The binder covered a patch of an ACT domain-containing protein from Alphaproteobacteria, made up of a helical stretch near the C-terminus and the neighbouring strand and loop residues.

Target sequence: MSAASENRQKPGAMFSGLSPELRPEAYVFCTTPSASPVGDRIGRAIAIFREDEGLTLVLRVEDAVEYGFDTSLPMARIVLNVFSALNGVGLTAAVAAALAEANIPCNVIAAYHHDHLFVPAHLGPQALALLVALQQQAEGEG

Starting design, a 72-residue minibinder: DEEEEEEESRAAVAALYAAQGVRIRSLEVEREDDGRLLNVVDFELDDSRFRMSLFLKDDGSAVPVDVEVERN

The predicted pose of the binder on its target:
Amino acid sequence: MSAASENRQKPGAMFSGLSPELRPEAYVFCTTPSASPVGDRIGRAIAIFREDEGLTLVLRVEDAVEYGFDTSLPMARIVLNVFSALNGVGLTAAVAAALAEANIPCNVIAAYHHDHLFVPAHLGPQALALLVALQQQAEGEG
Amino acid sequence: DEEEEEEESRAAVAALYAAQGVRIRSLEVEREDDGRLLNVVDFELDDSRFRMSLFLKDDGSAVPVDVEVERN
């Protein structure tokens, strides 16, 4: 077995290098019919997903208010700035499980460069603290 | 000036933590040797006390560098 194939991770080891970052904005997950005129709204959305029921748009709360969307469930966004070599198959599941164990609901958008976590806005600081603690533990137990 | 920059940093961090269920106990701002402002936030949530050290990026993102947790 070569040194390159020794990247076997213990349960907590995948949190090493996680590097979570809390965005200052609040977001909402919105829906609109596919036939709606969404032009400018597409340019403002940070994520778009086409469903059979319509378009899902992830918008900053202020944009969602301007466009008349429901803003009753604001979410904070945490970006995971991991090194690409450490962003393995199990990382998203491990993060979601850790947040769930702390009773923090989480939506994950696994984008091309990074995973983005969306948690209820009032739990953003707690979620950030949890992820940092997990990273510190993984890096200190090395 | 430096005093205004520190107050803007403090206000921005306070706004990030102004969510329901989070109570800020203290918020200190210290300037590091490289000119960045280190924010040390002491807060409570769900019977736990947290002390988090973080930097703010120009876009307002919080980048933590340390956290301590004390249980009651």

All structures and effects on binding described here were computed, not measured, and may be mistaken. At each step, a script made one mutation in the incumbent, the best design so far, and the variant was compared with it. The starting design had no reliably modelled position on the target.

## Step 1: K57I

K57I replaced a lysine in the binder's third strand, whose contacts were unknown, with a branched hydrophobic residue. The variant was predicted to bind worse and was dropped. It could not be placed reliably either, so no contact explained the difference.

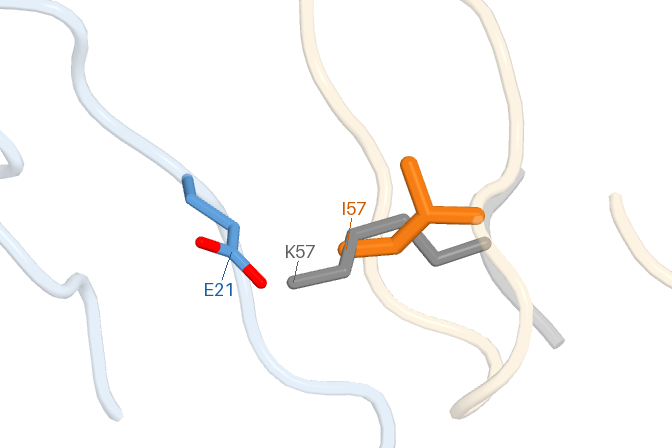
K57I near target E21, with the old side chain in gray, the new one in orange and target residues in blue. Each close-up shows one of several predicted models, with close polar atoms joined by dashes; a bond that most other predictions lack is treated as absent in the text.

## Step 2: L16D

L16 lay in the binder's helix, with no assignable target partners, and became aspartate. This was expected to reduce affinity. The binding mode remained uncertain, although aspartate is generally a poor helix former and cannot replace leucine in hydrophobic packing.

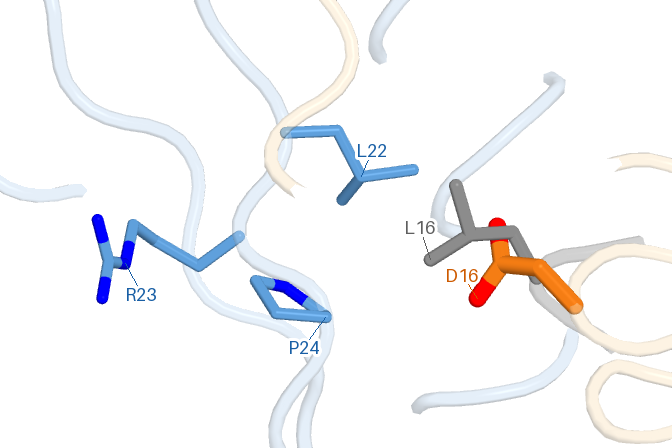
L16D shown with target L22, R23 and P24.

## Step 3: A62Y

A62Y put a large aromatic ring on the binder's fourth strand, where the alanine's contacts were likewise undefined. The result was a predicted loss. With neither design dependably docked, the cause stayed unclear.

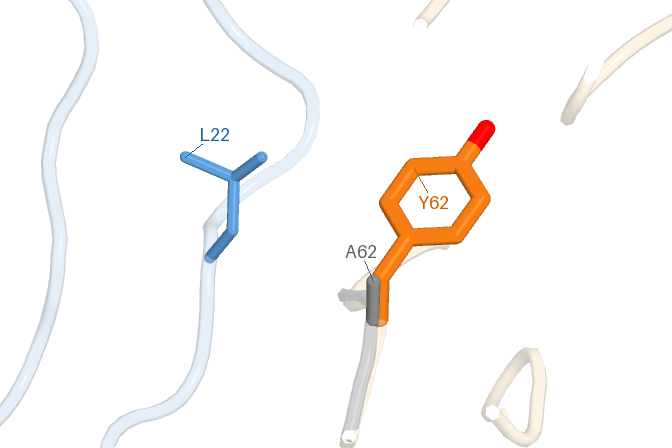
A62Y beside target L22.

## Step 4: A62E

The same alanine was next changed to negatively charged glutamate. Predicted binding stayed about the same, and the starting design remained the incumbent. The complex was still unresolved, but position 62 appeared to accept a flexible, polar side chain more readily than tyrosine.

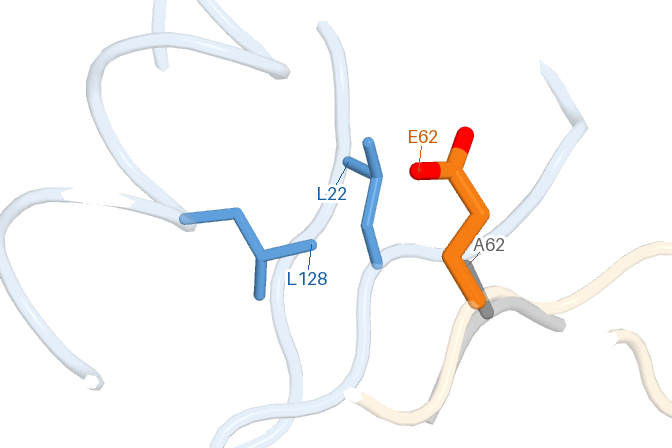
A62E with target L22 and L128.

## Step 5: V69I

V69I added a single carbon to a residue near the end of the binder's fourth strand, again without known contacts. The modelled interface improved greatly, and the variant became the incumbent. The binder now had a defined position, with I69 grazing A129 and A133 on the target helix. Extra hydrophobic reach may have helped it settle over these small side chains, though such light contact hardly explained so large an effect.

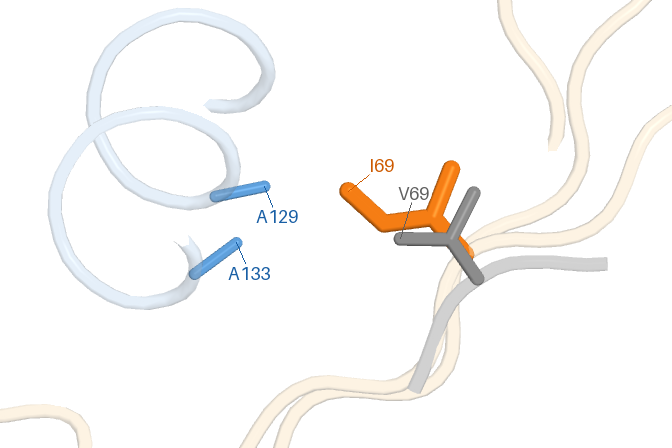
V69I facing target A129 and A133.

## Step 6: A19V

A19, in the binder's helix, rested against target H122 and was enlarged to valine. The mutation was expected to enhance affinity and was carried forward. V19 retained H122 and also reached P125, while binder D66 lost a hydrogen bond to target Q136. The added nonpolar contact with the proline ring probably outweighed that loss.

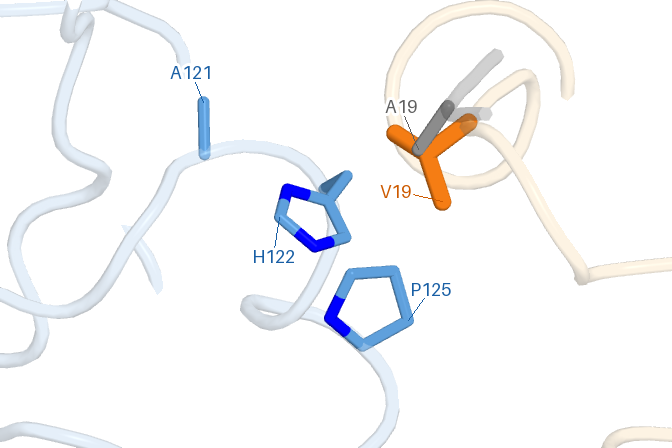
A19V with target A121, H122 and P125.

## Step 7: V63K

V63, on the binder's fourth strand, lay against target E21 and was replaced by lysine. A large predicted loss followed. K63 touched E21 but formed no salt bridge, and binder S61 lost both its hydrogen bond and its packing with that glutamate. Binder D59 also moved away from E21, but easing that repulsion did not compensate. The long lysine may have disturbed the local fit, and it supports a strand less well than valine does.

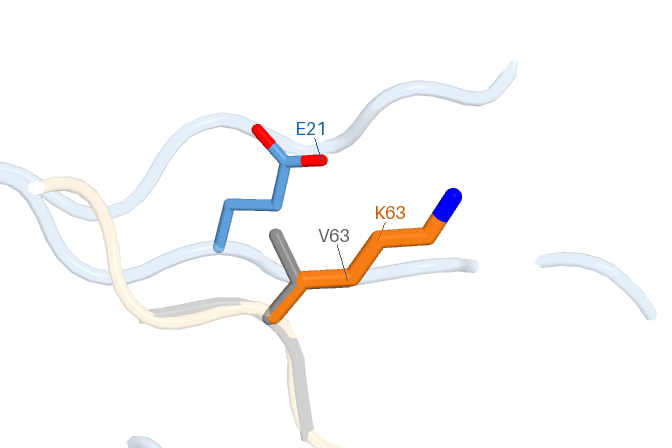
V63K next to target E21.

## Step 8: P64I

P64 in the same strand nestled against target P20, L128 and V132, and was changed to isoleucine. The modelled interface deteriorated sharply. The variant no longer had a dependable position on the target. Since both residues are nonpolar, the proline's compact ring and its restraint on the backbone were probably what suited this spot.

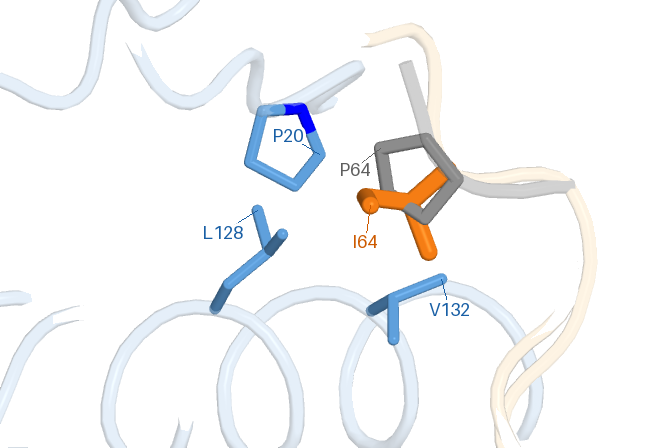
P64I laid onto the earlier design's pose, with target P20, L128 and V132.

## Step 9: F43I

F43, on the binder's second strand, only brushed target P125 before it was exchanged for isoleucine. This was predicted to diminish binding severely. I43 made no consistent contact with the target. The shorter side chain probably could not span the gap, and the ring may also have supported the binder's own packing.

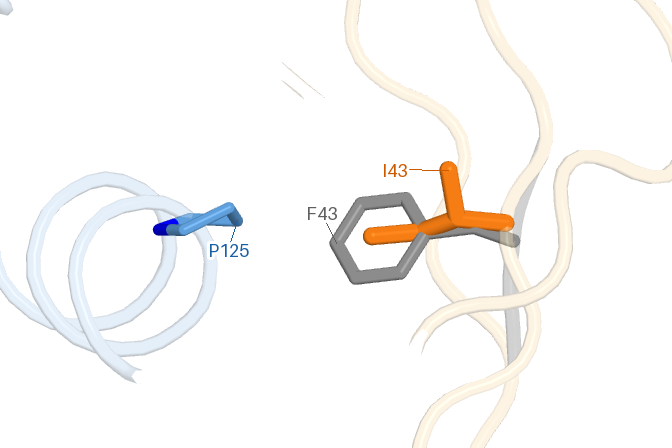
F43I opposite target P125.

## Step 10: S61E

Binder S61, in the fourth strand, touched target E21 and hydrogen-bonded to both E21 and R23. Mutating it to glutamate left predicted affinity essentially unchanged, so the serine stayed. E61 lay against both residues and formed a salt bridge with R23, but brought a negative charge close to E21. Binder K57 and D59 drew away from E21, and P64 from target P20. Gains and losses plausibly cancelled at this mixed-charge patch.

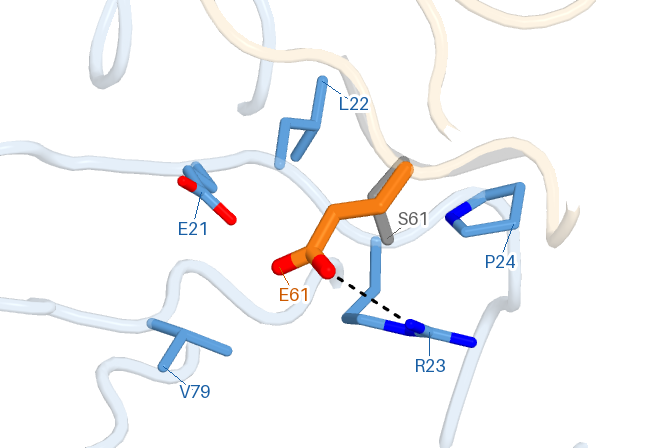
S61E among target E21, L22, R23, P24 and V79.

## Step 11: Q20S

Q20 in the binder's helix made only glancing contact with target H122, and was shortened to serine. The variant was predicted to bind about as well and was not kept. S20 skimmed H122 in the same way, and binder D66 regained its hydrogen bond to target Q136. The glutamine side chain seemed to contribute little in this incumbent.

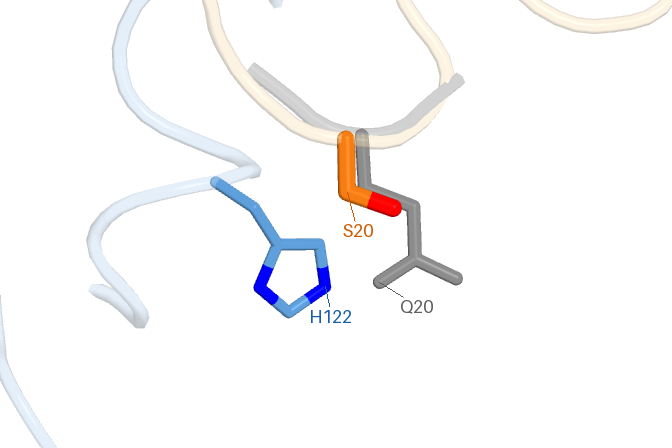
Q20S alongside target H122.

## Step 12: F43W

F43W put a larger ring system in place of the phenylalanine that lightly touched target P125. It was predicted to boost binding and gave the new incumbent. W43 sat against both P125 and A129. The binder's helix also changed partners: V19 left H122 and P125 for target E25 and A26, and Q20 gained a hydrogen bond to the E25 backbone. Binder V67 lost a backbone hydrogen bond to target Q136. Together with F43I, this suggested that position 43 needed a broad side chain to reach the target helix.

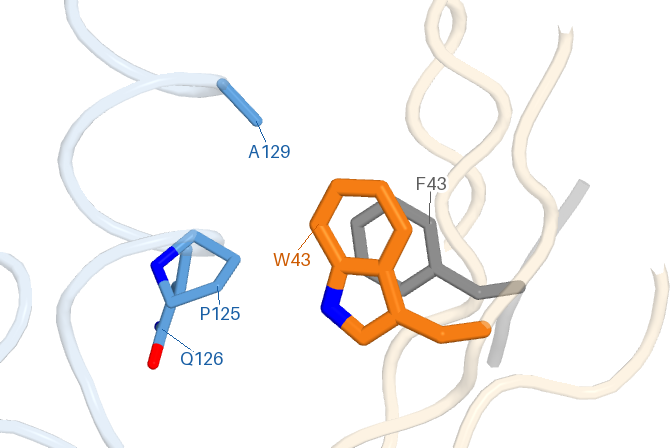
F43W with target P125, Q126 and A129.

## Step 13: L16F

L16 in the binder's helix now leaned on target L22 and P24, and was enlarged to phenylalanine. This variant was predicted to bind worse. F16 added contact with R23, and the V67 bond to Q136 returned, but V19 lost E25 and A26 while Q20 lost its bond to the E25 backbone. The ring may have pushed the helix off the target loop. With aspartate also unfavourable, a medium-sized hydrophobic residue seemed the best fit.

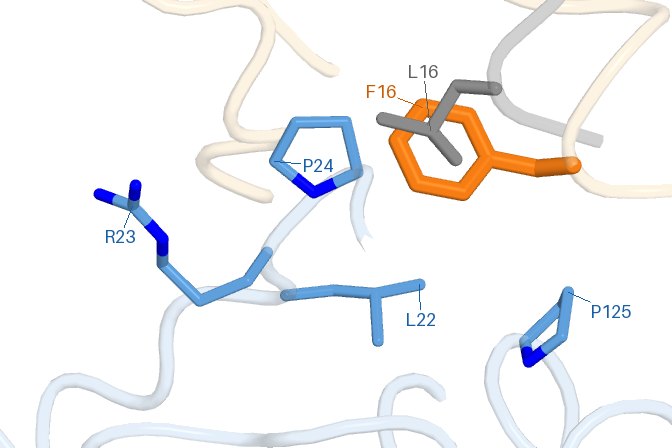
L16F with target L22, R23, P24 and P125.

## Step 14: M52Y

M52, on the binder's third strand, contacted target L128 and A129 and was mutated to tyrosine. The change was expected to reduce affinity greatly. No reliable docked arrangement survived. Flexible methionine can mould itself to a helix surface, whereas the rigid ring and its hydroxyl probably could not be accommodated.

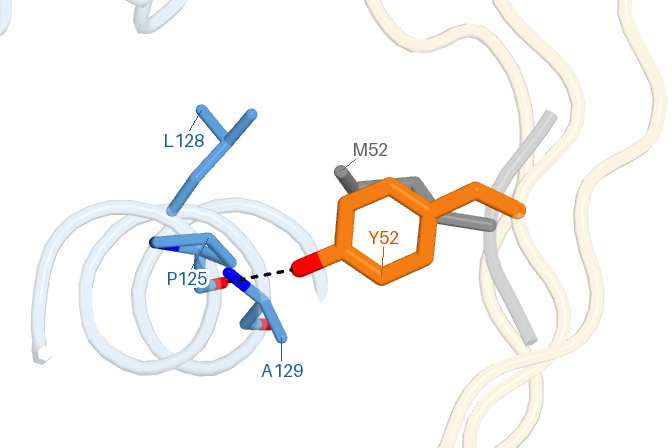
M52Y with target P125, L128 and A129.

## Step 15: K57R

Binder K57 formed a salt bridge with target E21 in the incumbent, and was swapped for arginine. There was no appreciable predicted gain or loss, and lysine was retained. R57 made the same salt bridge, so the different charged group apparently added nothing.

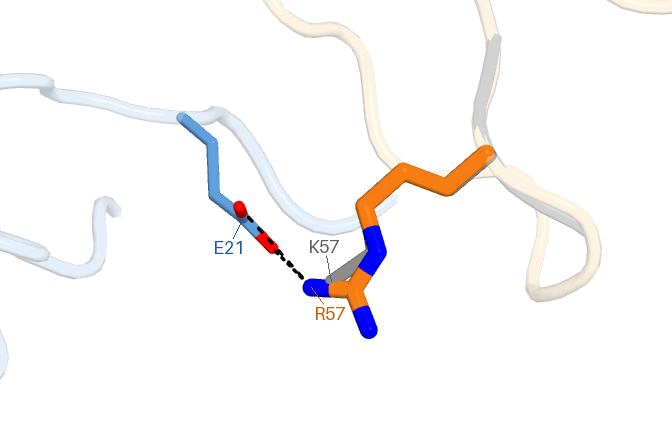
K57R with target E21.

## Step 16: Y17T

Y17 in the binder's helix lay against target P125 and was cut down to threonine. The modelled interface deteriorated. T17 still touched P125, but V19 slid back from E25 and A26 to H122 and P125, and Q20 lost its bond to the E25 backbone. The V67 bond to Q136 reappeared. As with L16F, the helix had left the target loop, suggesting that the tyrosine's bulk helped hold it there.

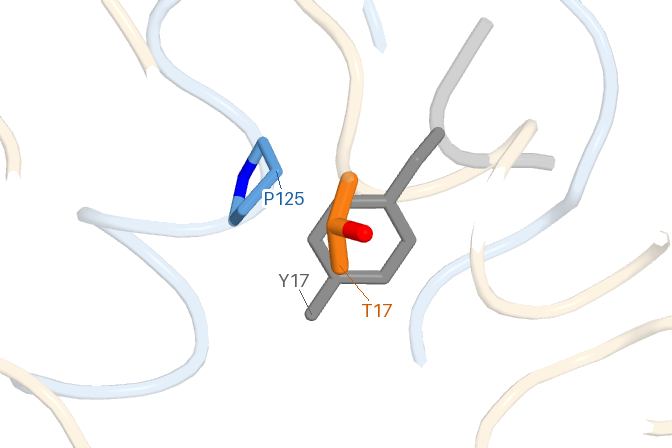
Y17T beside target P125.

## Step 17: Q20H

By now binder Q20 touched target A76 and A121, hydrogen-bonded to the E25 backbone and shared a main-chain hydrogen bond with H122. Replacing it with histidine brought a predicted gain, and the variant took over as incumbent. H20 gave up the E25 bond, kept the other contacts and added L22 and P24. Its flat ring probably filled this largely nonpolar recess better than glutamine. Serine had been neutral here, but was tested before F43W changed this region's contacts.

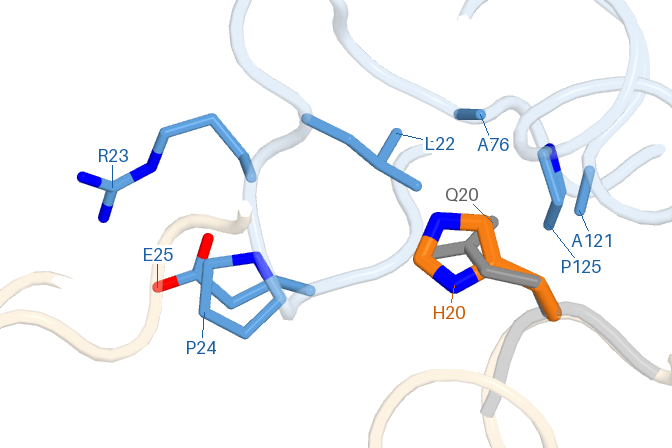
Q20H amid target L22, R23, P24, E25, A76, A121 and P125.

## Step 18: K57E

K57E reversed the charge of the binder lysine that paired with target E21. Predicted binding held roughly level, and the incumbent stood. E57 had no persistent contact with the target, so the salt bridge appeared dispensable, perhaps because it was exposed to water. All the charged residues tried here performed alike; only isoleucine, in the poorly defined starting design, had fared worse.

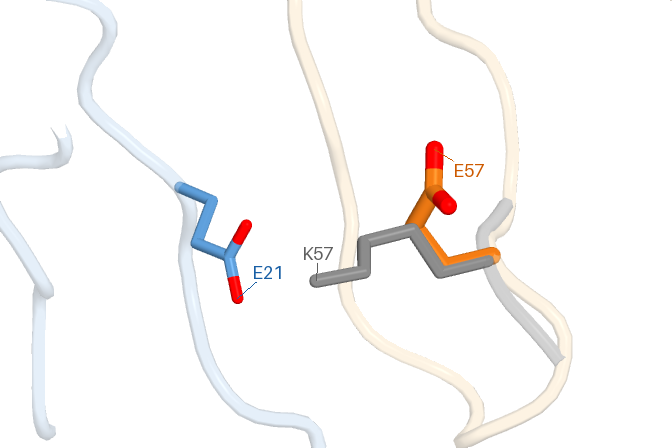
K57E shown with target E21.

## The final design

The best design overall came from step 17 and combined V69I, A19V, F43W and Q20H. It was predicted to bind far better than the starting design, with a confidently modelled interface.

Final sequence: DEEEEEEESRAAVAALYAVHGVRIRSLEVEREDDGRLLNVVDWELDDSRFRMSLFLKDDGSAVPVDVEIERN

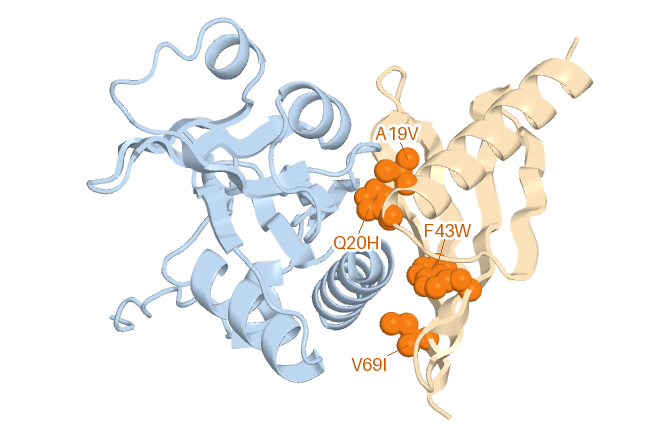
The whole final complex, with the target in pale blue, the binder in pale orange and the side chains that differ from the start as orange spheres.

## What the target wanted from a binder

The predictions favoured close nonpolar coverage of the target helix from P125 to A133. On the binder's sheet, this meant a broad aromatic at 43, flexible methionine at 52, proline at 64 and isoleucine at 69. Binder L45, F50 and V67 completed that face but were never varied.

Around target L22 to A26, A76, A121 and P125, the predictions favoured a binder helix with a medium hydrophobic residue at 16, a bulky tyrosine at 17, valine at 19 and histidine at 20. Main-chain hydrogen bonds from binder H20 to target H122 and from binder A62 to target L22 flanked this packing.

Charge pairing with target E21 and R23 offered little predicted benefit: binder position 57 tolerated either charge, glutamate at 61 gained nothing, and lysine at 63 was far inferior to valine. The models also argued against shrinking the aromatics at 17 and 43, putting rings at 16, 52 or 62, placing aspartate at 16, and using isoleucine at 57 or 64, though the evidence against L16D, K57I and A62Y came from designs with no defined binding mode.